Scientist: The target is a RelE family toxin of a type II toxin-antitoxin system, from Abiotrophia, possibly just one domain of it.

Target sequence: MRQIQYSKDAFKFLKKQSKQDSARIISAIERKLPDEDDGPLIGHPPFRKLRVGNFRVIYVNNDVIEIVNIGNRGEIYRRIP

Starting antibody Fv: VH: EVQLVESGGGLVQPKGSLKLSCAASGFNFDGNFMNWVRQAPGKGLEWVARIISGDPDAVTYYADSVKDRFTISRDDSQSMLYLQMNNLKTEDTAMYYCVRSQFDYWGQGTSVTVSS VL: DIQMTQSPASLSASVGETVTITCRASGNIENSLAWFQQKQGKSPQLLVYNANRLNDGVPSRFSGSGSGTQYSLKINSLQPEDFGSYYCQHRDPESVTFGGGTKLEIK

The predicted pose of the binder on its target:
Amino acid sequence: MRQIQYSKDAFKFLKKQSKQDSARIISAIERKLPDEDDGPLIGHPPFRKLRVGNFRVIYVNNDVIEIVNIGNRGEIYRRIP
Amino acid sequence: EVQLVESGGGLVQPKGSLKLSCAASGFNFDGNFMNWVRQAPGKGLEWVARIISGDPDAVTYYADSVKDRFTISRDDSQSMLYLQMNNLKTEDTAMYYCVRSQFDYWGQGTSVTVSS
Amino acid sequence: DIQMTQSPASLSASVGETVTITCRASGNIENSLAWFQQKQGKSPQLLVYNANRLNDGVPSRFSGSGSGTQYSLKINSLQPEDFGSYYCQHRDPESVTFGGGTKLEIK
């Protein structure tokens, strides 16, 4: 099983969401990554993205799946470290 | 290597309180949400609680059977997970397991017996 | 609320046989289902996640299948170390639910 770990920024975003939205984002991450993602974040290697409704997940596919940040659509580039 | 070590179990009377601890090592504890799962003697597995993130304003989930009696918490600086159990009942008698986010690692458990 | 009905509750089989354990969900769970093995006196071990994906180190004689509301764990060519209890698990947005378990015993 591929290990998934969340950055501080990713958890900070999840804490601001409703319990239902947090659960939906986490479920999509666990069910889809890394095989069913929405491709690379153009111009920002090695980052990749996953869309969950109006949310966007930015991650790196290394030995561990690193959830780097989570944000609303339209904020995705501001969430890149 | 990943380790999850539970402690704090024991014998307690009904309506009593007990606090369980889980010491984690060998992985990025801060980057993982955590669970408690219990198993009554000779019975199946029952999920108890989940914590997504620590302070402030932790995001937590509870089974209906323990809601308002149990509190899950964590200390990321010490890589510790906790379960505060209040108003204990005989049906809370179980082995309690510390389990990390994807249920891929389980501790060995700590035994709780609630008996008059 | 999603309810999980696991069957059978107990099963006797001989080494070398093939067995199947099933889980039925009260609604569509979209392959959000895991299988666990628990040997007597030990902690549970993850076998299968996302309905059909084998965890690392799990022998290929184990396989998960199903979709929607019906899921199965199949164990081909049973070995002595496979006897124990088996549980399915579903995670919904606010809770985690285990099936009632299947005790697999040597005949």

Numbering runs sequentially along each chain, and VH or VL marks the antibody's residues. How does this design sit?

Colleague: All the structures and effects I describe come from a prediction model, so real binding may differ. VH CDR-H1 lies along the target strand carrying Gln5 and Tyr6, while CDR-H2 covers target Phe11 and Ile26 and hydrogen bonds to Lys15. CDR-H3 and VL surround the target's N-terminal Met1. VL Arg53 and VL Arg91 form salt bridges with target Asp35 and Glu30, respectively.

Scientist: What does VH Gly31Trp + VL Tyr49Glu do?

Colleague: The predicted effect is strongly negative. Originally, VH Gly31 makes a backbone-to-backbone hydrogen bond with target Tyr6, and VL Tyr49 rests against target Met1. The mutant has no reliable placement on the target. A bulky indole beside the strand or a charge beside methionine could be responsible. We keep the starting sequence as the working design.

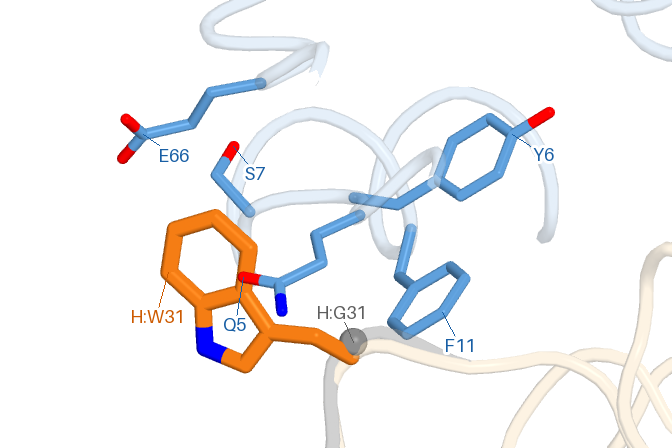
VH Gly31Trp near target Gln5, Tyr6 and Phe11, with the old side chain in gray, the new one in orange and target residues in blue. Here and below, any dashes link polar atoms that lie close in one sampled model; the discussion ignores those that don't recur across predictions.

Scientist: And VH Gly54Leu + VH Val59Pro?

Colleague: This is predicted to be neutral. VH Leu54 trades glycine's backbone hydrogen bond to target Lys15 for packing against Phe11, Lys12 and Lys15. VH Pro59 touches that lysine as valine did, and VH Asp57 picks up a backbone bond to it. Gains and losses seem to balance, and neither substitution is kept.

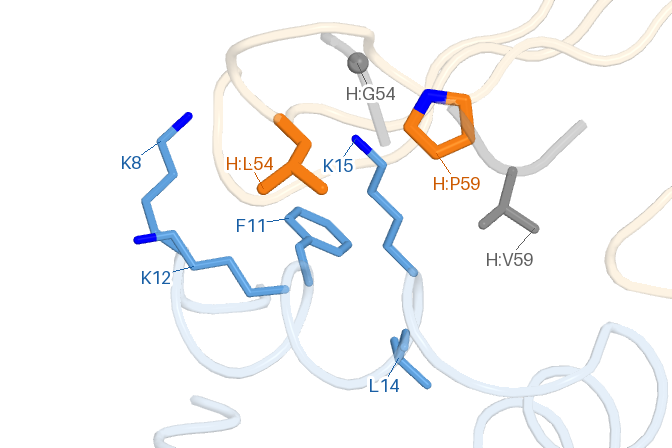
VH Gly54Leu + VH Val59Pro beside target Phe11, Lys12 and Lys15.

Scientist: How does VH Gly31Pro + VL Tyr49Val fare?

Colleague: Its predicted effect is strongly negative. The model cannot settle on a binding mode, so there are no new contacts to read. Proline lacks an amide hydrogen and restricts the backbone, which could disrupt the pairing with target Tyr6. Valine also replaces the ring beside target Met1, so this mutant cannot separate the causes.

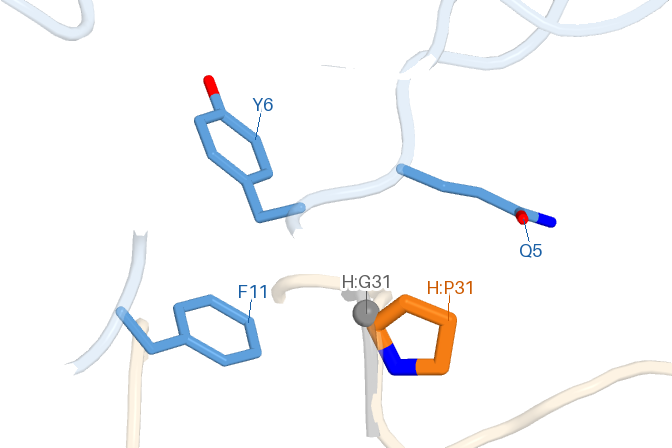
VH Gly31Pro near target Gln5, Tyr6 and Phe11.

Scientist: What about VH Asp30Arg + VL Asp56Pro?

Colleague: The prediction is negative. VH Asp30 only grazes target Tyr6 and Phe11, whereas arginine lies against target Lys8, bringing like charges together. VL Pro56 loses the aspartate's hydrogen bond to the target's Met1 backbone. Either could hurt, and the working design stands.

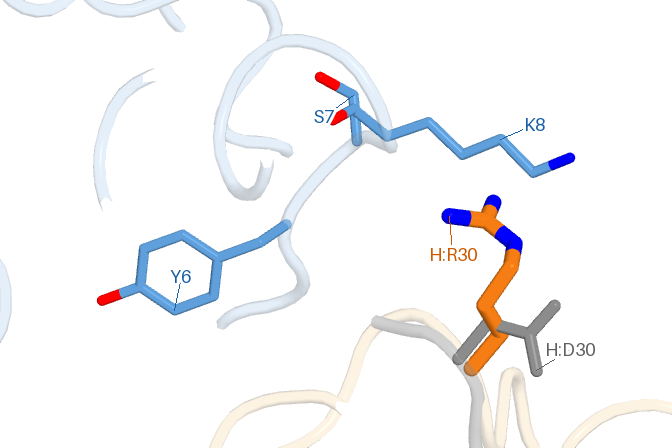
VH Asp30Arg beside target Tyr6, Ser7 and Lys8.

Scientist: What happens with VH Gln102Arg + VH Asp104Gln?

Colleague: The predicted effect is positive, and this becomes the working design. Like the glutamine, VH Arg102 packs against target Met1 and Ile4 and bonds to the Arg2 backbone, but it exchanges a hydrogen bond to the Ile4 backbone for one to the Glu30 backbone. VH Gln104 retains aspartate's contacts with target Met1 and Gln3. VH Arg100 switches from bonding with that Gln3 to packing against it, joined by VH Tyr105. Longer reach may help, though the credit belongs to the pair.

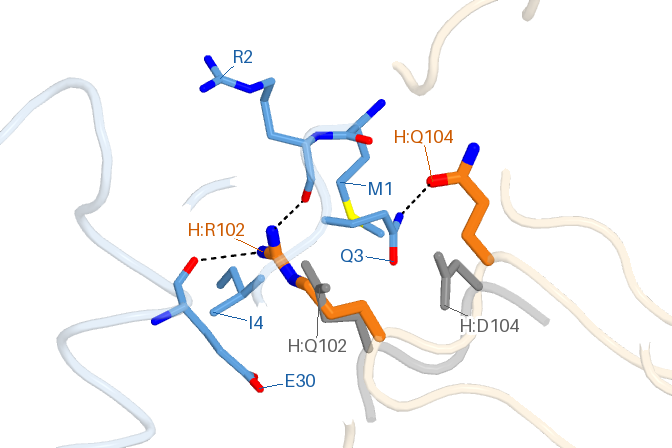
VH Gln102Arg + VH Asp104Gln with target Met1, Arg2, Gln3, Ile4 and Glu30.

Scientist: Where does VH Asp55Gln + VH Asp57Tyr take us?

Colleague: To a strongly negative prediction, so we leave it. Both CDR-H2 aspartates only skim target Lys15, and their replacements make similarly faint contact. VH Arg102 even gains a salt bridge to target Glu30, so the contacts don't explain the drop. Perhaps the two negative charges complement the nearby target lysines or support the loop's shape.

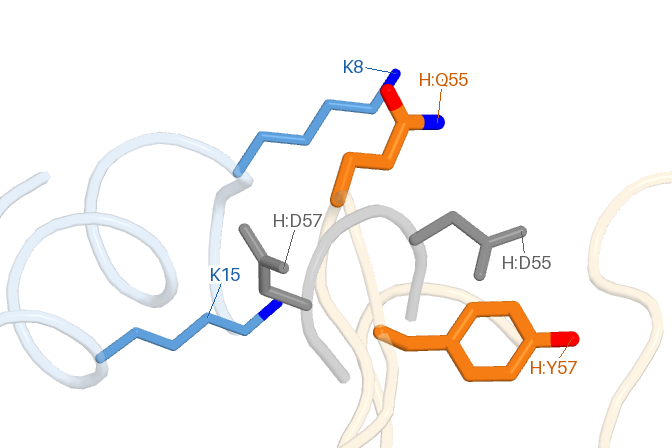
VH Asp55Gln + VH Asp57Tyr near target Lys8 and Lys15.

Scientist: And VH Asn28Leu + VH Gly31Phe?

Colleague: Here the predicted effect is negative. VH Leu28 still touches target Gln5 but cannot make asparagine's hydrogen bond. VH Phe31 preserves the backbone bond to target Tyr6 and adds packing on Gln5 and Tyr6. A large ring can therefore fit, although the added contact brings no net benefit in this pair. Both are dropped.

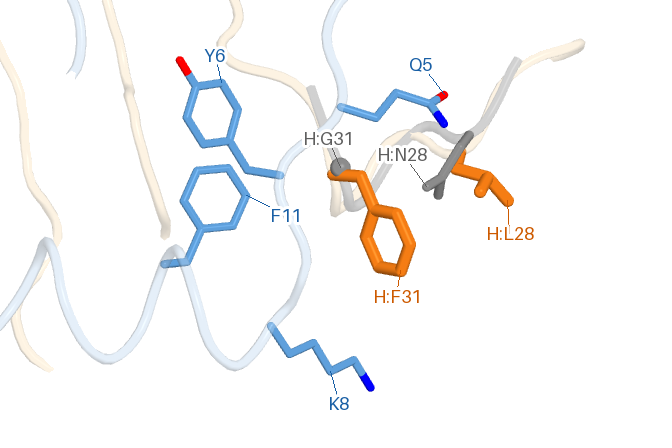
VH Asn28Leu + VH Gly31Phe beside target Gln5, Tyr6, Lys8 and Phe11.

Scientist: What comes of VH Arg102Lys + VL Tyr49Val?

Colleague: A strongly negative effect is predicted, with no trustworthy arrangement of the complex. Both original residues contact target Met1, so two supports for the N-terminus change at once. Lysine keeps the charge but lacks arginine's branched set of hydrogen-bond donors, which might matter for reaching both target Arg2 and Glu30. We retain arginine and tyrosine.

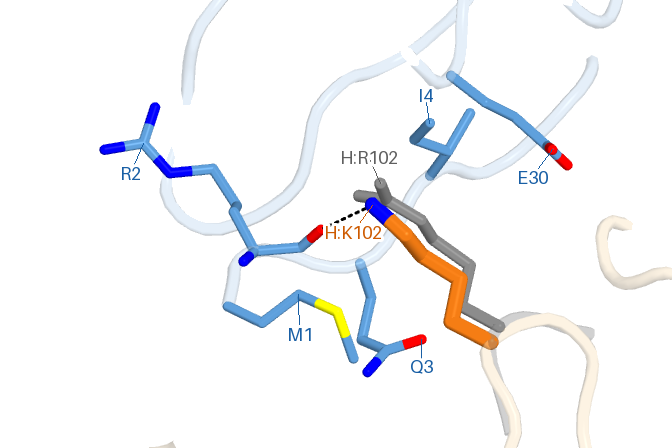
VH Arg102Lys near target Met1, Arg2, Ile4 and Glu30.

Scientist: What does VH Phe33Ile do alone?

Colleague: Its predicted effect is positive, and it joins the working design. Isoleucine packs against the same target residues as phenylalanine: Tyr6, Phe11 and Ile26. Around it, VH Ile52 gains contact with target Ile26, VH Arg50 forms a salt bridge with target Glu30, and the VH Thr60 backbone bonds to target Lys19. I infer that the smaller side chain lets its neighbors settle closer while still covering the hydrophobic patch.

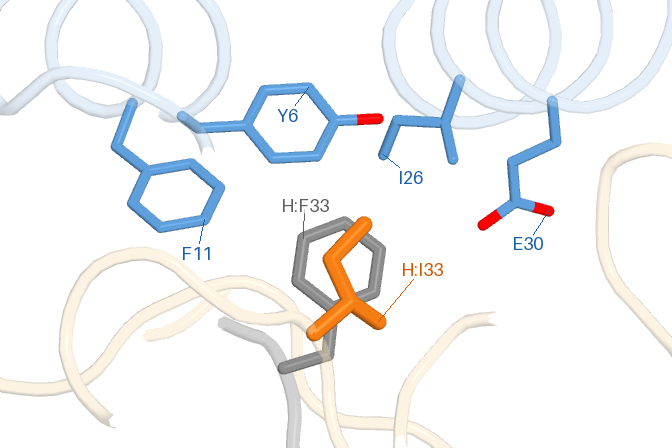
VH Phe33Ile among target Tyr6, Phe11, Ile26 and Glu30.

Scientist: How about VH Asp30Glu + VH Ile52Leu?

Colleague: The prediction is essentially unchanged. VH Glu30 stays as peripheral as the aspartate. VH Leu52 adds target Leu14 to isoleucine's contacts with Phe11 and Ile26. However, VH Gly54 loses its bond to target Lys15, and VL Pro93 loses contact with target Ser27, possibly offsetting that gain. This mutant is not adopted.

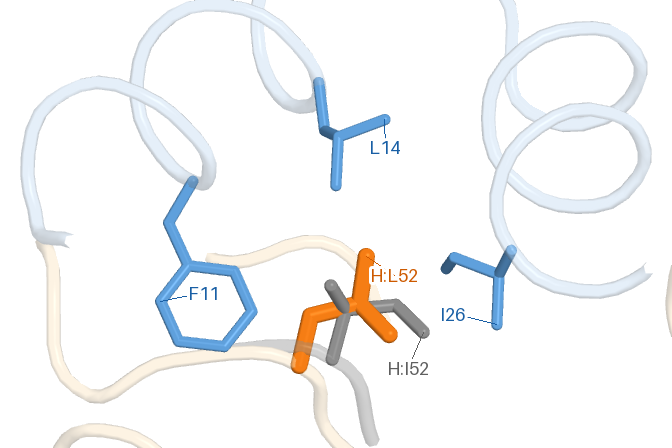
VH Ile52Leu beside target Phe11, Leu14 and Ile26.

Scientist: And VH Ile52Leu + VH Ser53Gly?

Colleague: This comes out positive in the prediction, and both substitutions enter the working design. VH Leu52 again reaches target Leu14. VH Gly53 gives up most of serine's contact with target Phe11, while VH Val59 gains packing on target Lys19. Glycine may give the loop freedom to seat the leucine, though its own contribution isn't isolated.

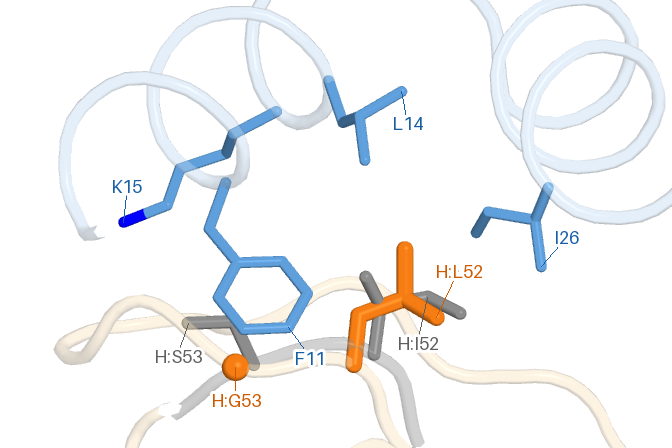
VH Ile52Leu + VH Ser53Gly with target Phe11, Leu14, Lys15 and Ile26.

Scientist: What is the effect of VH Asn28Phe?

Colleague: Neutral, by the prediction. A hydrogen bond to target Gln5 gives way to ring packing against the same residue. That bond therefore seems replaceable, but asparagine stays.

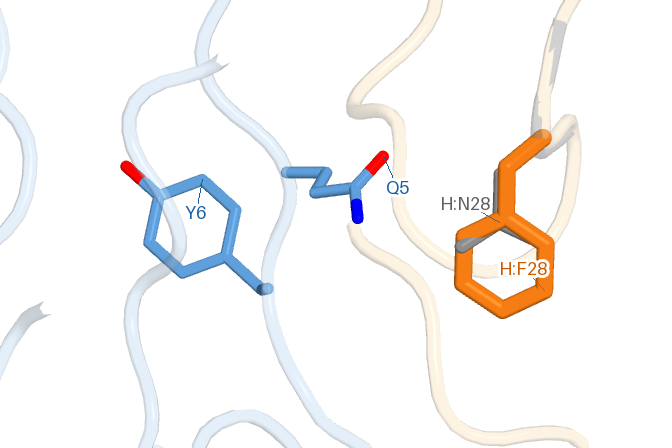
VH Asn28Phe beside target Gln5 and Tyr6.

Scientist: What about VH Arg102Gln + VL Pro93Ser?

Colleague: No appreciable change is predicted. VH Gln102 keeps the packing on target Met1 and Ile4 without arginine's backbone bonds, and VL Ser93 touches target Ala23 as proline did. Packing on target Gln3 passes from VH Arg100 and VH Tyr105 to VH Gln104. Arginine's bonds appear dispensable in this setting, which cautions against crediting them for the earlier gain. We keep the working design.

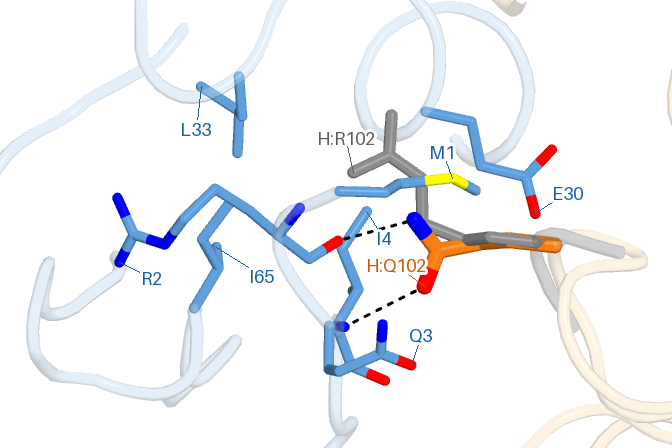
VH Arg102Gln near target Met1, Arg2, Ile4 and Glu30.

Scientist: How does VH Leu52Ile + VL Asp56Glu turn out?

Colleague: The predicted effect is negative, so neither is kept. VH Ile52 no longer reaches target Leu14, and VL Glu56 loses the hydrogen bond to the target's Met1 backbone. VL Glu94 also loses contact with target Ala23. Both substitutions conserve chemistry, suggesting that branching or length matters at one or both sites.

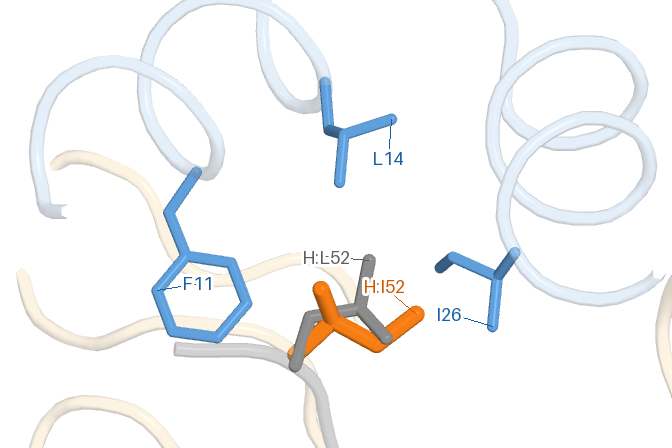
VH Leu52Ile beside target Phe11, Leu14 and Ile26.

Scientist: And VH Asp30Met + VH Arg50Tyr?

Colleague: They have a neutral predicted effect. VH Met30 packs against target Lys8, where aspartate only grazed Phe11. VH Arg50 by now just brushes target Ile26 and Glu30, and tyrosine just brushes Ala23. VH Arg102 gains a salt bridge to target Glu30, yet the added contacts yield no clear advantage, and we pass over the pair.

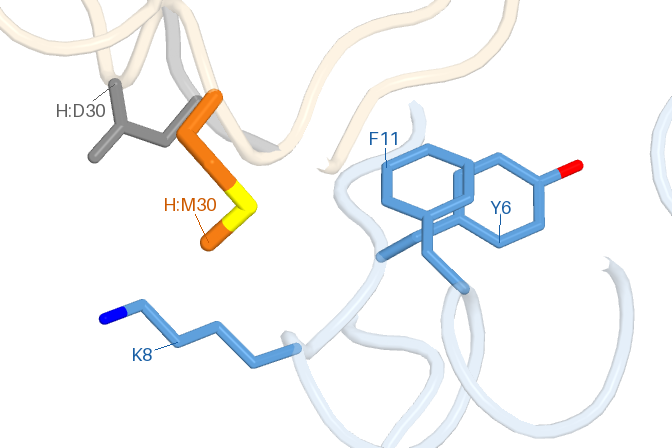
VH Asp30Met near target Tyr6, Lys8 and Phe11.

Scientist: What does VH Tyr105Ala do?

Colleague: The predicted effect is negligible. Alanine loses the ring's contact with target Gln3, but VH Gln104 gains packing there, which may compensate. Tyrosine remains, although it seems optional.

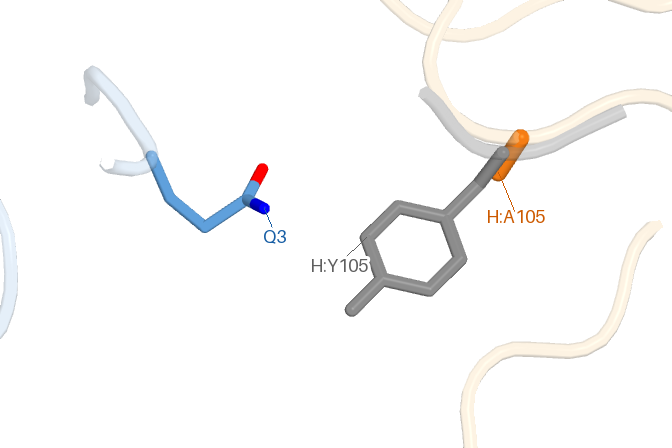
VH Tyr105Ala near target Gln3.

Scientist: And VH Arg50Tyr + VL Tyr49Val?

Colleague: The prediction is neutral, so this is not carried forward. VH Tyr50 remains marginal, and VL Val49 still packs against target Met1. VL Arg91 loses its salt bridge to target Glu30, while VH Arg102 and VH Gln104 gain bonds to the target backbone at Leu33 and Met1, respectively. Valine is tolerated here, so its earlier appearances in strongly negative mutants probably reflect the partner substitutions or the different background.

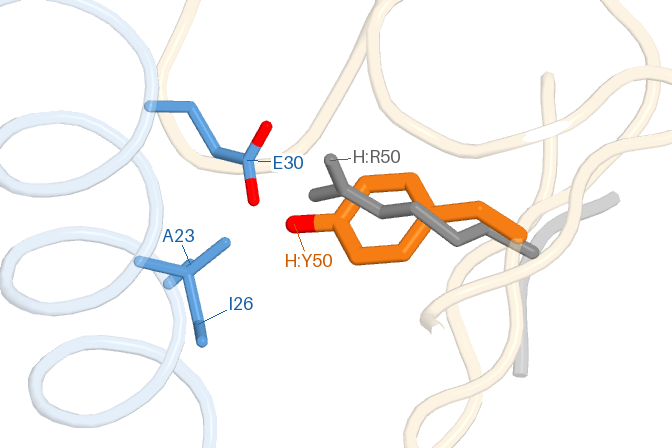
VH Arg50Tyr near target Ala23, Ile26 and Glu30.

Scientist: Which design is best overall?

Colleague: The one carrying VH Phe33Ile + VH Ile52Leu + VH Ser53Gly + VH Gln102Arg + VH Asp104Gln, with VL unchanged. Its predicted effect relative to the start is strongly positive, and the interface is modelled with confidence.

Final sequence: VH: EVQLVESGGGLVQPKGSLKLSCAASGFNFDGNIMNWVRQAPGKGLEWVARILGGDPDAVTYYADSVKDRFTISRDDSQSMLYLQMNNLKTEDTAMYYCVRSRFQYWGQGTSVTVSS VL: DIQMTQSPASLSASVGETVTITCRASGNIENSLAWFQQKQGKSPQLLVYNANRLNDGVPSRFSGSGSGTQYSLKINSLQPEDFGSYYCQHRDPESVTFGGGTKLEIK

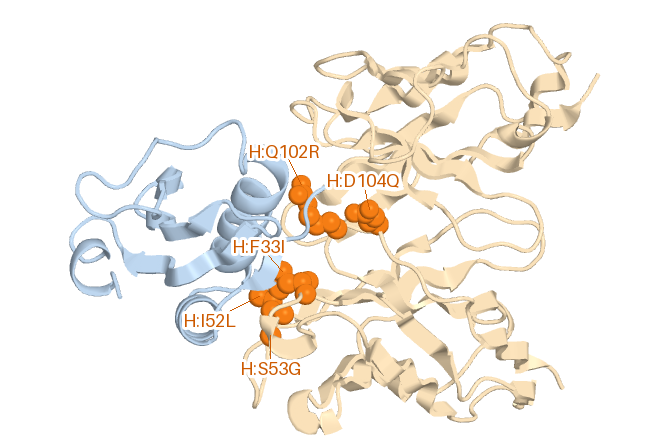
The whole final complex, with the target in pale blue, the binder in pale orange and side chains that differ from the start as orange spheres.

Scientist: So what does this target want from a binder?

Colleague: The predictions favor aliphatic side chains on the target patch formed by Tyr6, Phe11, Leu14 and Ile26: isoleucine at VH 33, and leucine at VH 52 paired with glycine at VH 53. Around the target's N-terminus, they favor long polar residues that both pack and hydrogen bond, with arginine at VH 102 and glutamine at VH 104, although glutamine can also serve at VH 102. VL 49 supplies packing against target Met1, and aspartate at VL 56 bonds to its backbone. VH 28, 50 and 105 look more permissive.

The changes to avoid are replacing VH Gly31 or VL Asp56, removing VH Asp55 and VH Asp57 together, and putting arginine at VH 30 or lysine at VH 102. Each warning rests on paired substitutions, so individual blame is uncertain.